# Shaping a nanobody against a Brevibacillus phage protein

The target is a phage ABA sandwich domain-containing protein from Brevibacillus, or possibly one domain of it. The binder is a 124-residue nanobody.

Target sequence: MTEQQIIETLATKVMGWEQKNLPNNDAGLPYYAEYWVNDEGLKIKPVNFWNPFHSLTDAFQVVDKLLGHFYLFELMSNEDGWIATFKLVDGNFIYPKEWEGAGETREQAICNAAMKVVALKKEDSNVKF

Starting binder: DVQLVESGGGLVHPGGSLRLSCAASGRPLSKYNVGWFRQAPGKDREFVAAIRYFLDITYYADSVQGRFTISRDNDKNSVYLQMNSLKPEDTAVYYCAASEEGYRLSSEEYYDYWGRGTQVTVSS

Folding the sequences together gives this model.
Amino acid sequence: MTEQQIIETLATKVMGWEQKNLPNNDAGLPYYAEYWVNDEGLKIKPVNFWNPFHSLTDAFQVVDKLLGHFYLFELMSNEDGWIATFKLVDGNFIYPKEWEGAGETREQAICNAAMKVVALKKEDSNVKF
Amino acid sequence: DVQLVESGGGLVHPGGSLRLSCAASGRPLSKYNVGWFRQAPGKDREFVAAIRYFLDITYYADSVQGRFTISRDNDKNSVYLQMNSLKPEDTAVYYCAASEEGYRLSSEEYYDYWGRGTQVTVSS
């Protein structure tokens, strides 16, 4: 997958955002630009201003979204860079689901781990191994 | 706020199949996590399966893994439990339940809304 495909997938599948062409009022002329819009219709930011692969702030929006859905998160350094891990744990049933991503930067590791979370289809992601 | 009605229970021979439905009214299920629980006579109610509304991640109890499949149809405001390869041990009243929170979905205490249940009997 390209970096742009990763960004678009995380925006749509994790953040729940939709791309819409909307008026931009900053320049004084009616100028339409592509914006990320949330499921309540709120304009978030221009599409090209959100990049979790190169912005740690944007990467942590992805983390915070998953934490809000009760994923656990770990971030560790090693000799080769960073490892990010998302987990789902349930106390009555030991069914450890873990999604691990590595990267040279924290934001890349986070994105790679989050991409693994969204890559599993419901038929495959829920088979106990 | 949300009302849940189970259907699809009945009598079936061992090795047979049933599909349970959990239909919701009052509110859309698209923002709810949904679980199936069951209670056999003289036993505690136990977790069977759940589907998270976020990314449709599903969970199964070990005793049903590979035999049961939970699914969601938001257009029909319903959740289904497809039960294959049924065993006498699956005999129980099956309840669907809904939770807005995604915390500990195998624990019945975190579900706010419950259906009345539907009987499943697996017998020769």

The target's site combines helix residues (including V14, L66, H69 and V118), strand residues (Y71, L88, V89, K97) and loops (including F70, D90 to F93, Y95 and N126). Numbering runs sequentially along each chain and follows no antibody scheme.

Nothing here comes from experiment: every structure and binding effect is a computational prediction. Each variant is built on, and compared with, the best binder so far, called the working design.

## CDR2 and the target's helices

In the model, does combining F to N at position 54, T to G at 58 and Y to V at 103 tighten or loosen the complex? It loosens it greatly, leaving no reliable pose. In the starting design, binder F54 nestles against target V14, L66, H69 and Y71, binder T58 hydrogen bonds to target N126, and binder Y103 rests on target F70. Smaller side chains plausibly leave these surfaces uncovered, though no single replacement can be blamed.

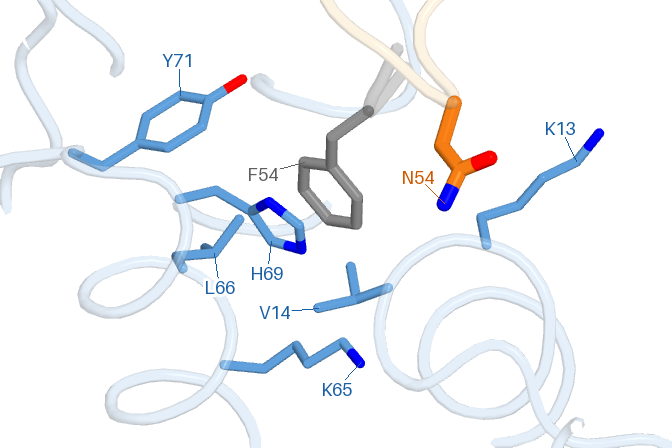
F to N at 54, laid onto the earlier pose near target V14, L66, H69 and Y71, with the old side chain gray, the new one orange and the target blue. Only one of the repeated predictions is pictured each time, with dashes for its possible hydrogen bonds; the text counts only contacts that most of the models share.

Is Y to R at position 53 predicted to enhance affinity, reduce it or leave it alone? It sharply reduces predicted affinity, and the model cannot place the binder with confidence. Binder Y53 lies against target H69, so a flexible, positively charged chain seems a poor substitute for its ring.

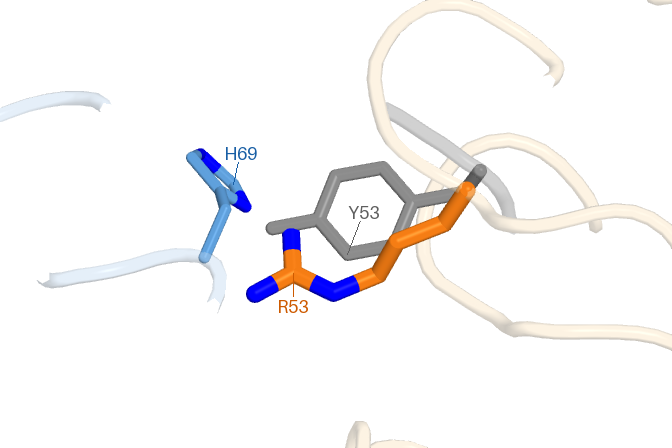
Y to R at 53, beside target H69.

Does a variant with L to I at position 55, D to A at 56 and R to Q at 104 show enhanced predicted affinity? No, it is much diminished, again without a dependable pose. Binder L55 contacts target V118, whereas binder D56 has no steady partner and binder R104 only grazes target D90 and G91. Isoleucine's earlier branching might spoil the hydrophobic fit, but the other replacements could matter too.

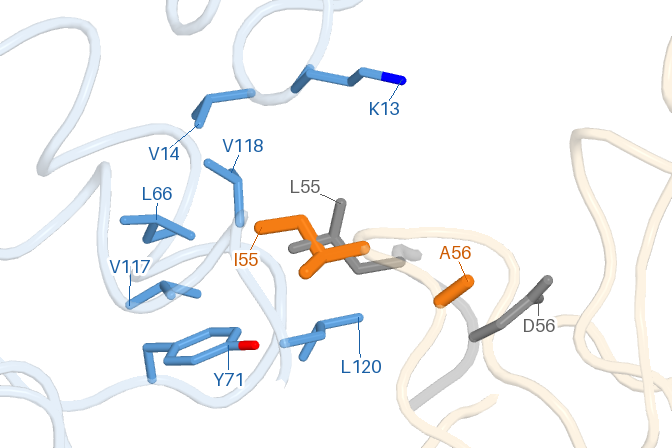
L to I at 55 and D to A at 56, near target V14, L66, Y71 and V118.

True or false: F to N at position 54, R to T at 104 and L to Y at 105 together boost predicted affinity. False; it falls steeply, and no convincing complex forms. The working design sets its F54 ring on the target's helices and hydrogen bonds to target D90 through its L105 backbone. Both variants carrying N54 fare badly, suggesting that a small polar group suits this largely nonpolar patch poorly, although neither isolates it.

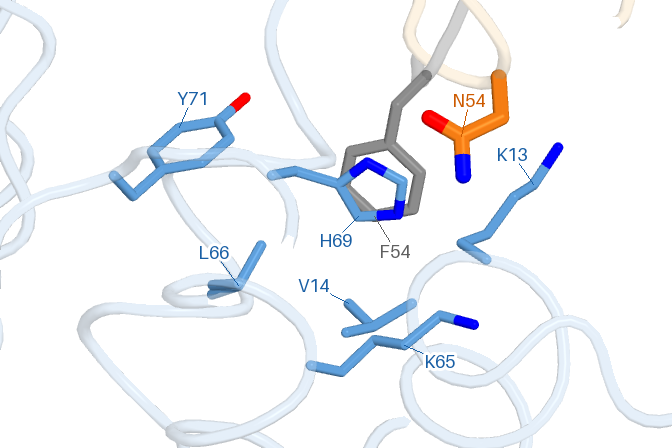
F to N at 54, laid onto the earlier pose near target V14, L66, H69 and Y71.

## The target's loops and their neighbours

What is the model's verdict on T to W at position 58? Neutral, with binding about unchanged. Binder T58's hydrogen bond to target N126 gives way to tryptophan packing against target K121, and binder S106 loses its backbone bond to target N92. The new packing may offset those losses. The starting binder remains the working design.

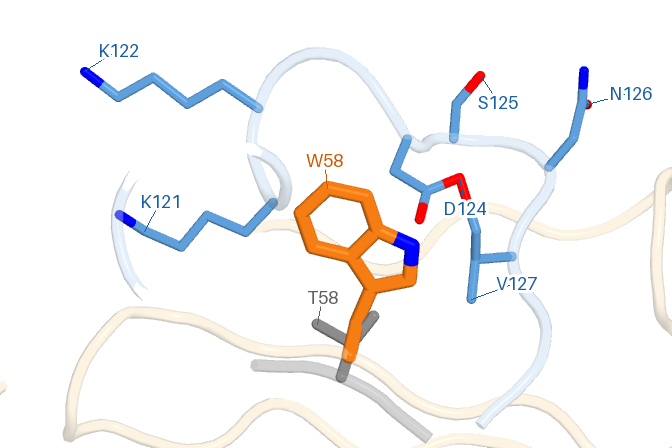
T to W at 58, near target K121 and N126.

Should D to F at position 56, Y to F at 103 and S to N at 106 count as a predicted gain of binding? No, the variant loses binding in the model. Binder F103 still rests on target F70, binder F56 merely brushes target S125, and binder I57 picks up target L88. The clearest loss is at binder position 106, where serine hydrogen bonds to target D90 and N92 but asparagine scarcely reaches the loop. Serine's short hydroxyl side chain probably fits better, though it is not tested alone.

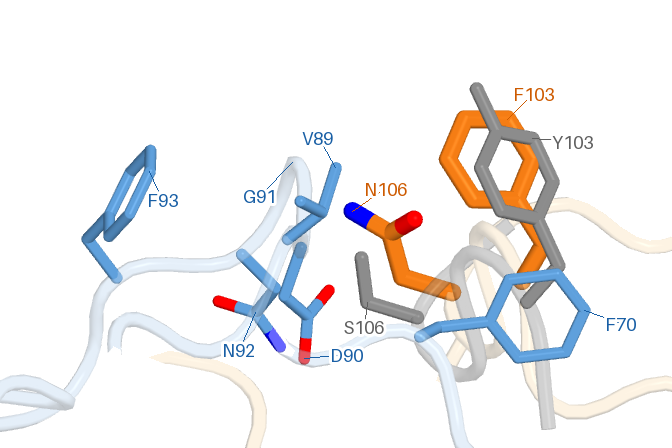
S to N at 106 and Y to F at 103, near target F70, D90 and N92.

Does Y to R at position 103 tighten or loosen the modelled complex? It tightens it, and this variant becomes the working design. Arginine lies against target F70 as tyrosine did, while binder I57 gains contact with target L88. A positive charge can interact favourably with an aromatic face, which may help here, but the contacts alone do not settle the cause.

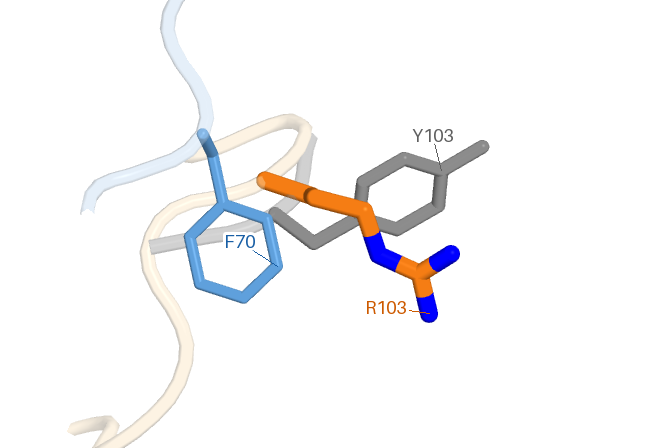
Y to R at 103, beside target F70.

How would you categorise the predicted effect of R to G at position 52? It is affinity-reducing. Binder R52 hydrogen bonds to the backbone of target H69 and leans on target L88, while glycine holds no steady contact. The pose shifts, and binder E101 leaves target F70. Arginine's reach and hydrogen-bond donors apparently help position the binder.

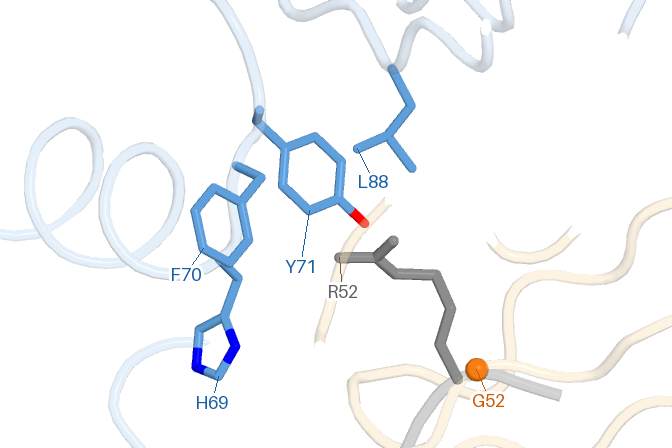
R to G at 52, near target H69, F70 and L88.

Does T to H at position 58 enhance predicted affinity over the working design? No, it is diminished. Binder T58 by now makes a backbone hydrogen bond with target K97, whereas histidine sits against target K122 in a shifted pose. Binder R104 gains target G91, but binder I57 and Y59 leave target K97, and binder S106 loses a bond to target N92. Since tryptophan was tolerated earlier, bulk alone is an unlikely explanation.

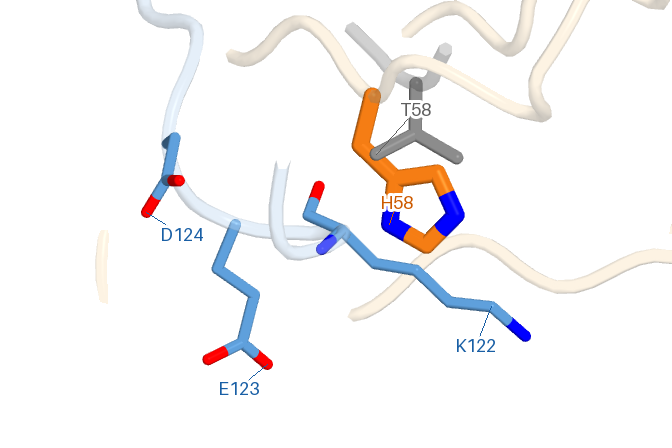
T to H at 58, near target K122, E123 and D124.

## CDR3 along target F70 and D90

True or false: N to D at position 33, R to K at 104 and L to V at 105 raise computed affinity. True, it goes up, and the working design takes all three replacements. Binder position 33 has no steady contact either way, binder K104 only skims target D90, and binder V105 keeps the backbone bond to that aspartate. Elsewhere, binder E101 now touches and hydrogen bonds to target H69. The benefit may therefore be indirect, through how CDR3 settles.

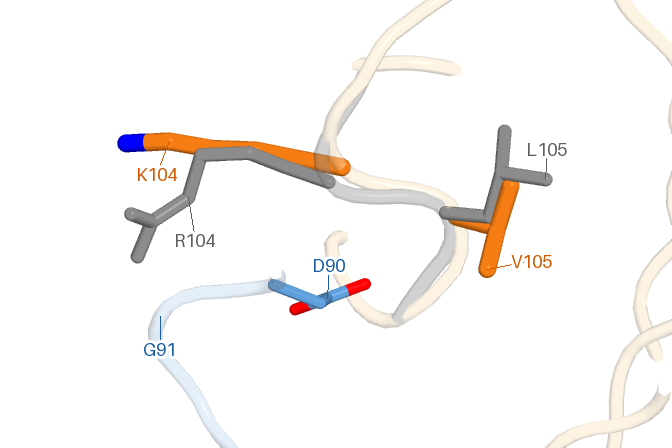
R to K at 104 and L to V at 105, beside target D90 and G91.

What is the predicted verdict on F to W at position 54, G to H at 102 and V to A at 105? Strongly unfavourable, with no trustworthy pose. In the working design, F54 fits against target L66, H69 and Y71, binder G102 lightly touches target F70, and binder V105 bonds to target D90. The larger rings may crowd the interface, or alanine may support the loop less well.

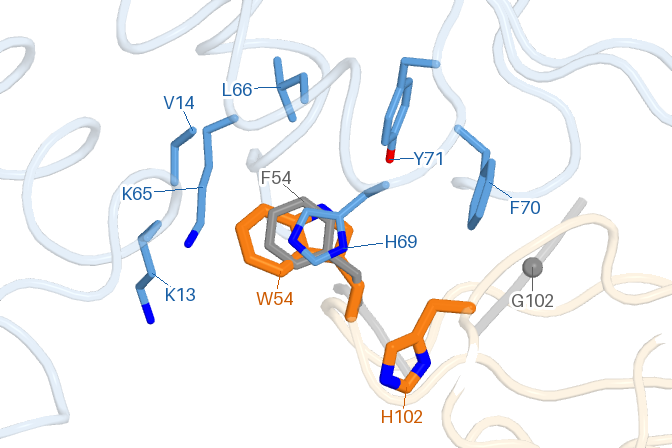
F to W at 54 and G to H at 102, near target L66, H69, F70 and Y71.

Do E to K at position 101, R to F at 103 and S to G at 106 make a gain-of-binding variant in the model? No, predicted binding drops heavily. Binder F103 stays on target F70, but reversing the charge at 101 removes the bond to target H69, and glycine at 106 gives up the bonds to target D90 and N92. CDR2 also loses contacts with target L88 and K97. A new salt bridge between binder K31 and target D39 evidently cannot compensate.

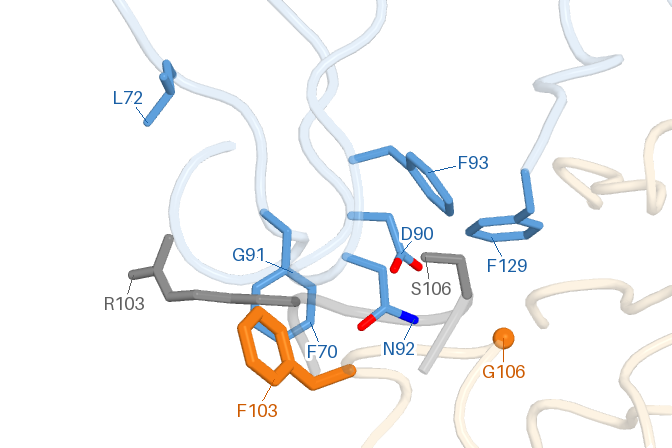
S to G at 106 and R to F at 103, near target F70, D90 and N92.

## Around the target's strands

Does combining I to P at position 57, G to S at 102 and R to F at 103 tighten or loosen the modelled complex? It tightens it, and all three replacements enter the working design. Binder P57 keeps isoleucine's contact with target L88, though not with K97, and binder S102 just brushes target F70. The pose shifts: binder F103 meets target G91 with a backbone-to-backbone hydrogen bond, binder R52 trades target H69 and L88 for F70, and binder T58 hydrogen bonds to target K97. Proline may stiffen CDR2 usefully, but the credit belongs to the combination.

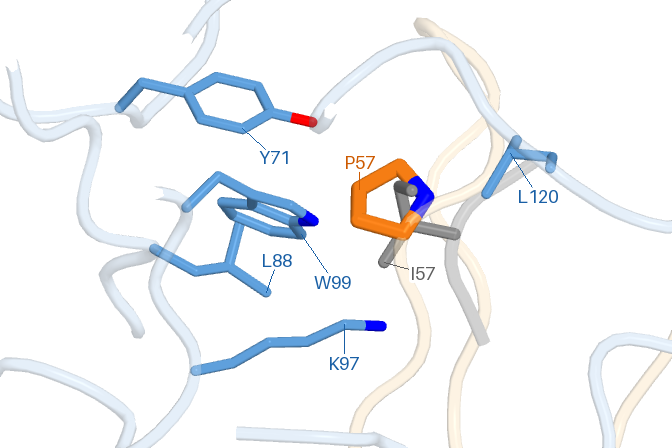
I to P at 57, near target L88 and K97.

Where do Y to L at position 59, F to E at 103 and S to Y at 106 fall in predicted affinity? They are strongly affinity-reducing. Binder Y59 spans target L88, V89, D90 and Y95 and hydrogen bonds to the V89 backbone, while leucine reaches only Y95. Binder E103 retains the backbone bond to target G91, but binder Y106 touches target D90 without serine's hydrogen bonds. The pose moves, and a new salt bridge from binder R52 to target D90 does not appear to repay these losses.

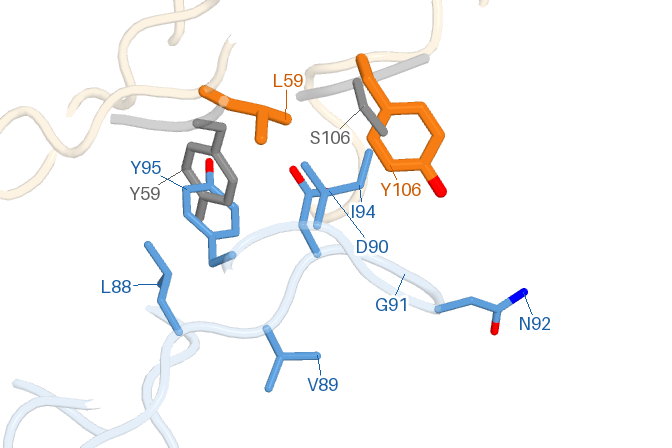
Y to L at 59 and S to Y at 106, near target L88, V89, D90 and Y95.

Does a variant with Y to H at position 53, Y to M at 59 and V to T at 105 show enhanced predicted affinity? No, it is diminished. Binder position 53 only grazes target H69 either way, and binder T105 adds a hydrogen bond to target D90. However, binder M59 keeps only target D90 and Y95, losing L88 and the V89 backbone bond, and binder L55 leaves target V118. Like leucine, methionine lacks tyrosine's ring and hydroxyl, which may explain part of the decline.

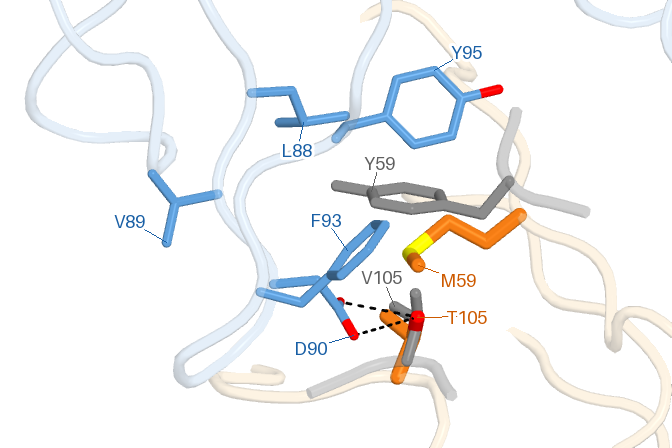
Y to M at 59 and V to T at 105, near target L88, V89, D90 and Y95.

## What this target wants from a binder

The best design overall carries D33, P57, S102, F103, K104 and V105. Its modelled interface is confident, and it is predicted to bind far better than the starting binder.

Final binder: DVQLVESGGGLVHPGGSLRLSCAASGRPLSKYDVGWFRQAPGKDREFVAAIRYFLDPTYYADSVQGRFTISRDNDKNSVYLQMNSLKPEDTAVYYCAASEESFKVSSEEYYDYWGRGTQVTVSS

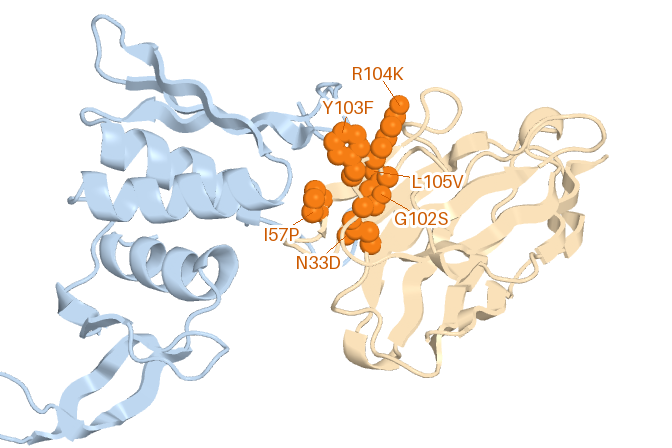
The whole final complex, with the target pale blue, the binder pale orange and side chains that differ from the start as orange spheres.

In CDR2, the predictions favor hydrophobic F54 and L55 against target V14, H69 and V118, a long R52 reaching target F70, and tyrosine at 53. They also favor compact P57 on target L88, T58 bonding to target K97, and Y59 covering target L88 to D90 and Y95.

In CDR3, they favor acidic E101 beside target H69, backbone hydrogen bonds from binder positions 103 and 105 to target G91 and D90, and a small hydroxyl at 106 for target D90. Position 103 depends on context: arginine helps alone, while phenylalanine appears in both better and worse combinations.

The predictions argue against glycine at binder position 52, arginine at 53 and histidine at 58, each tested alone. Less certainly, because the evidence comes from combinations, they discourage replacing binder F54, L55, Y59, E101 or S106.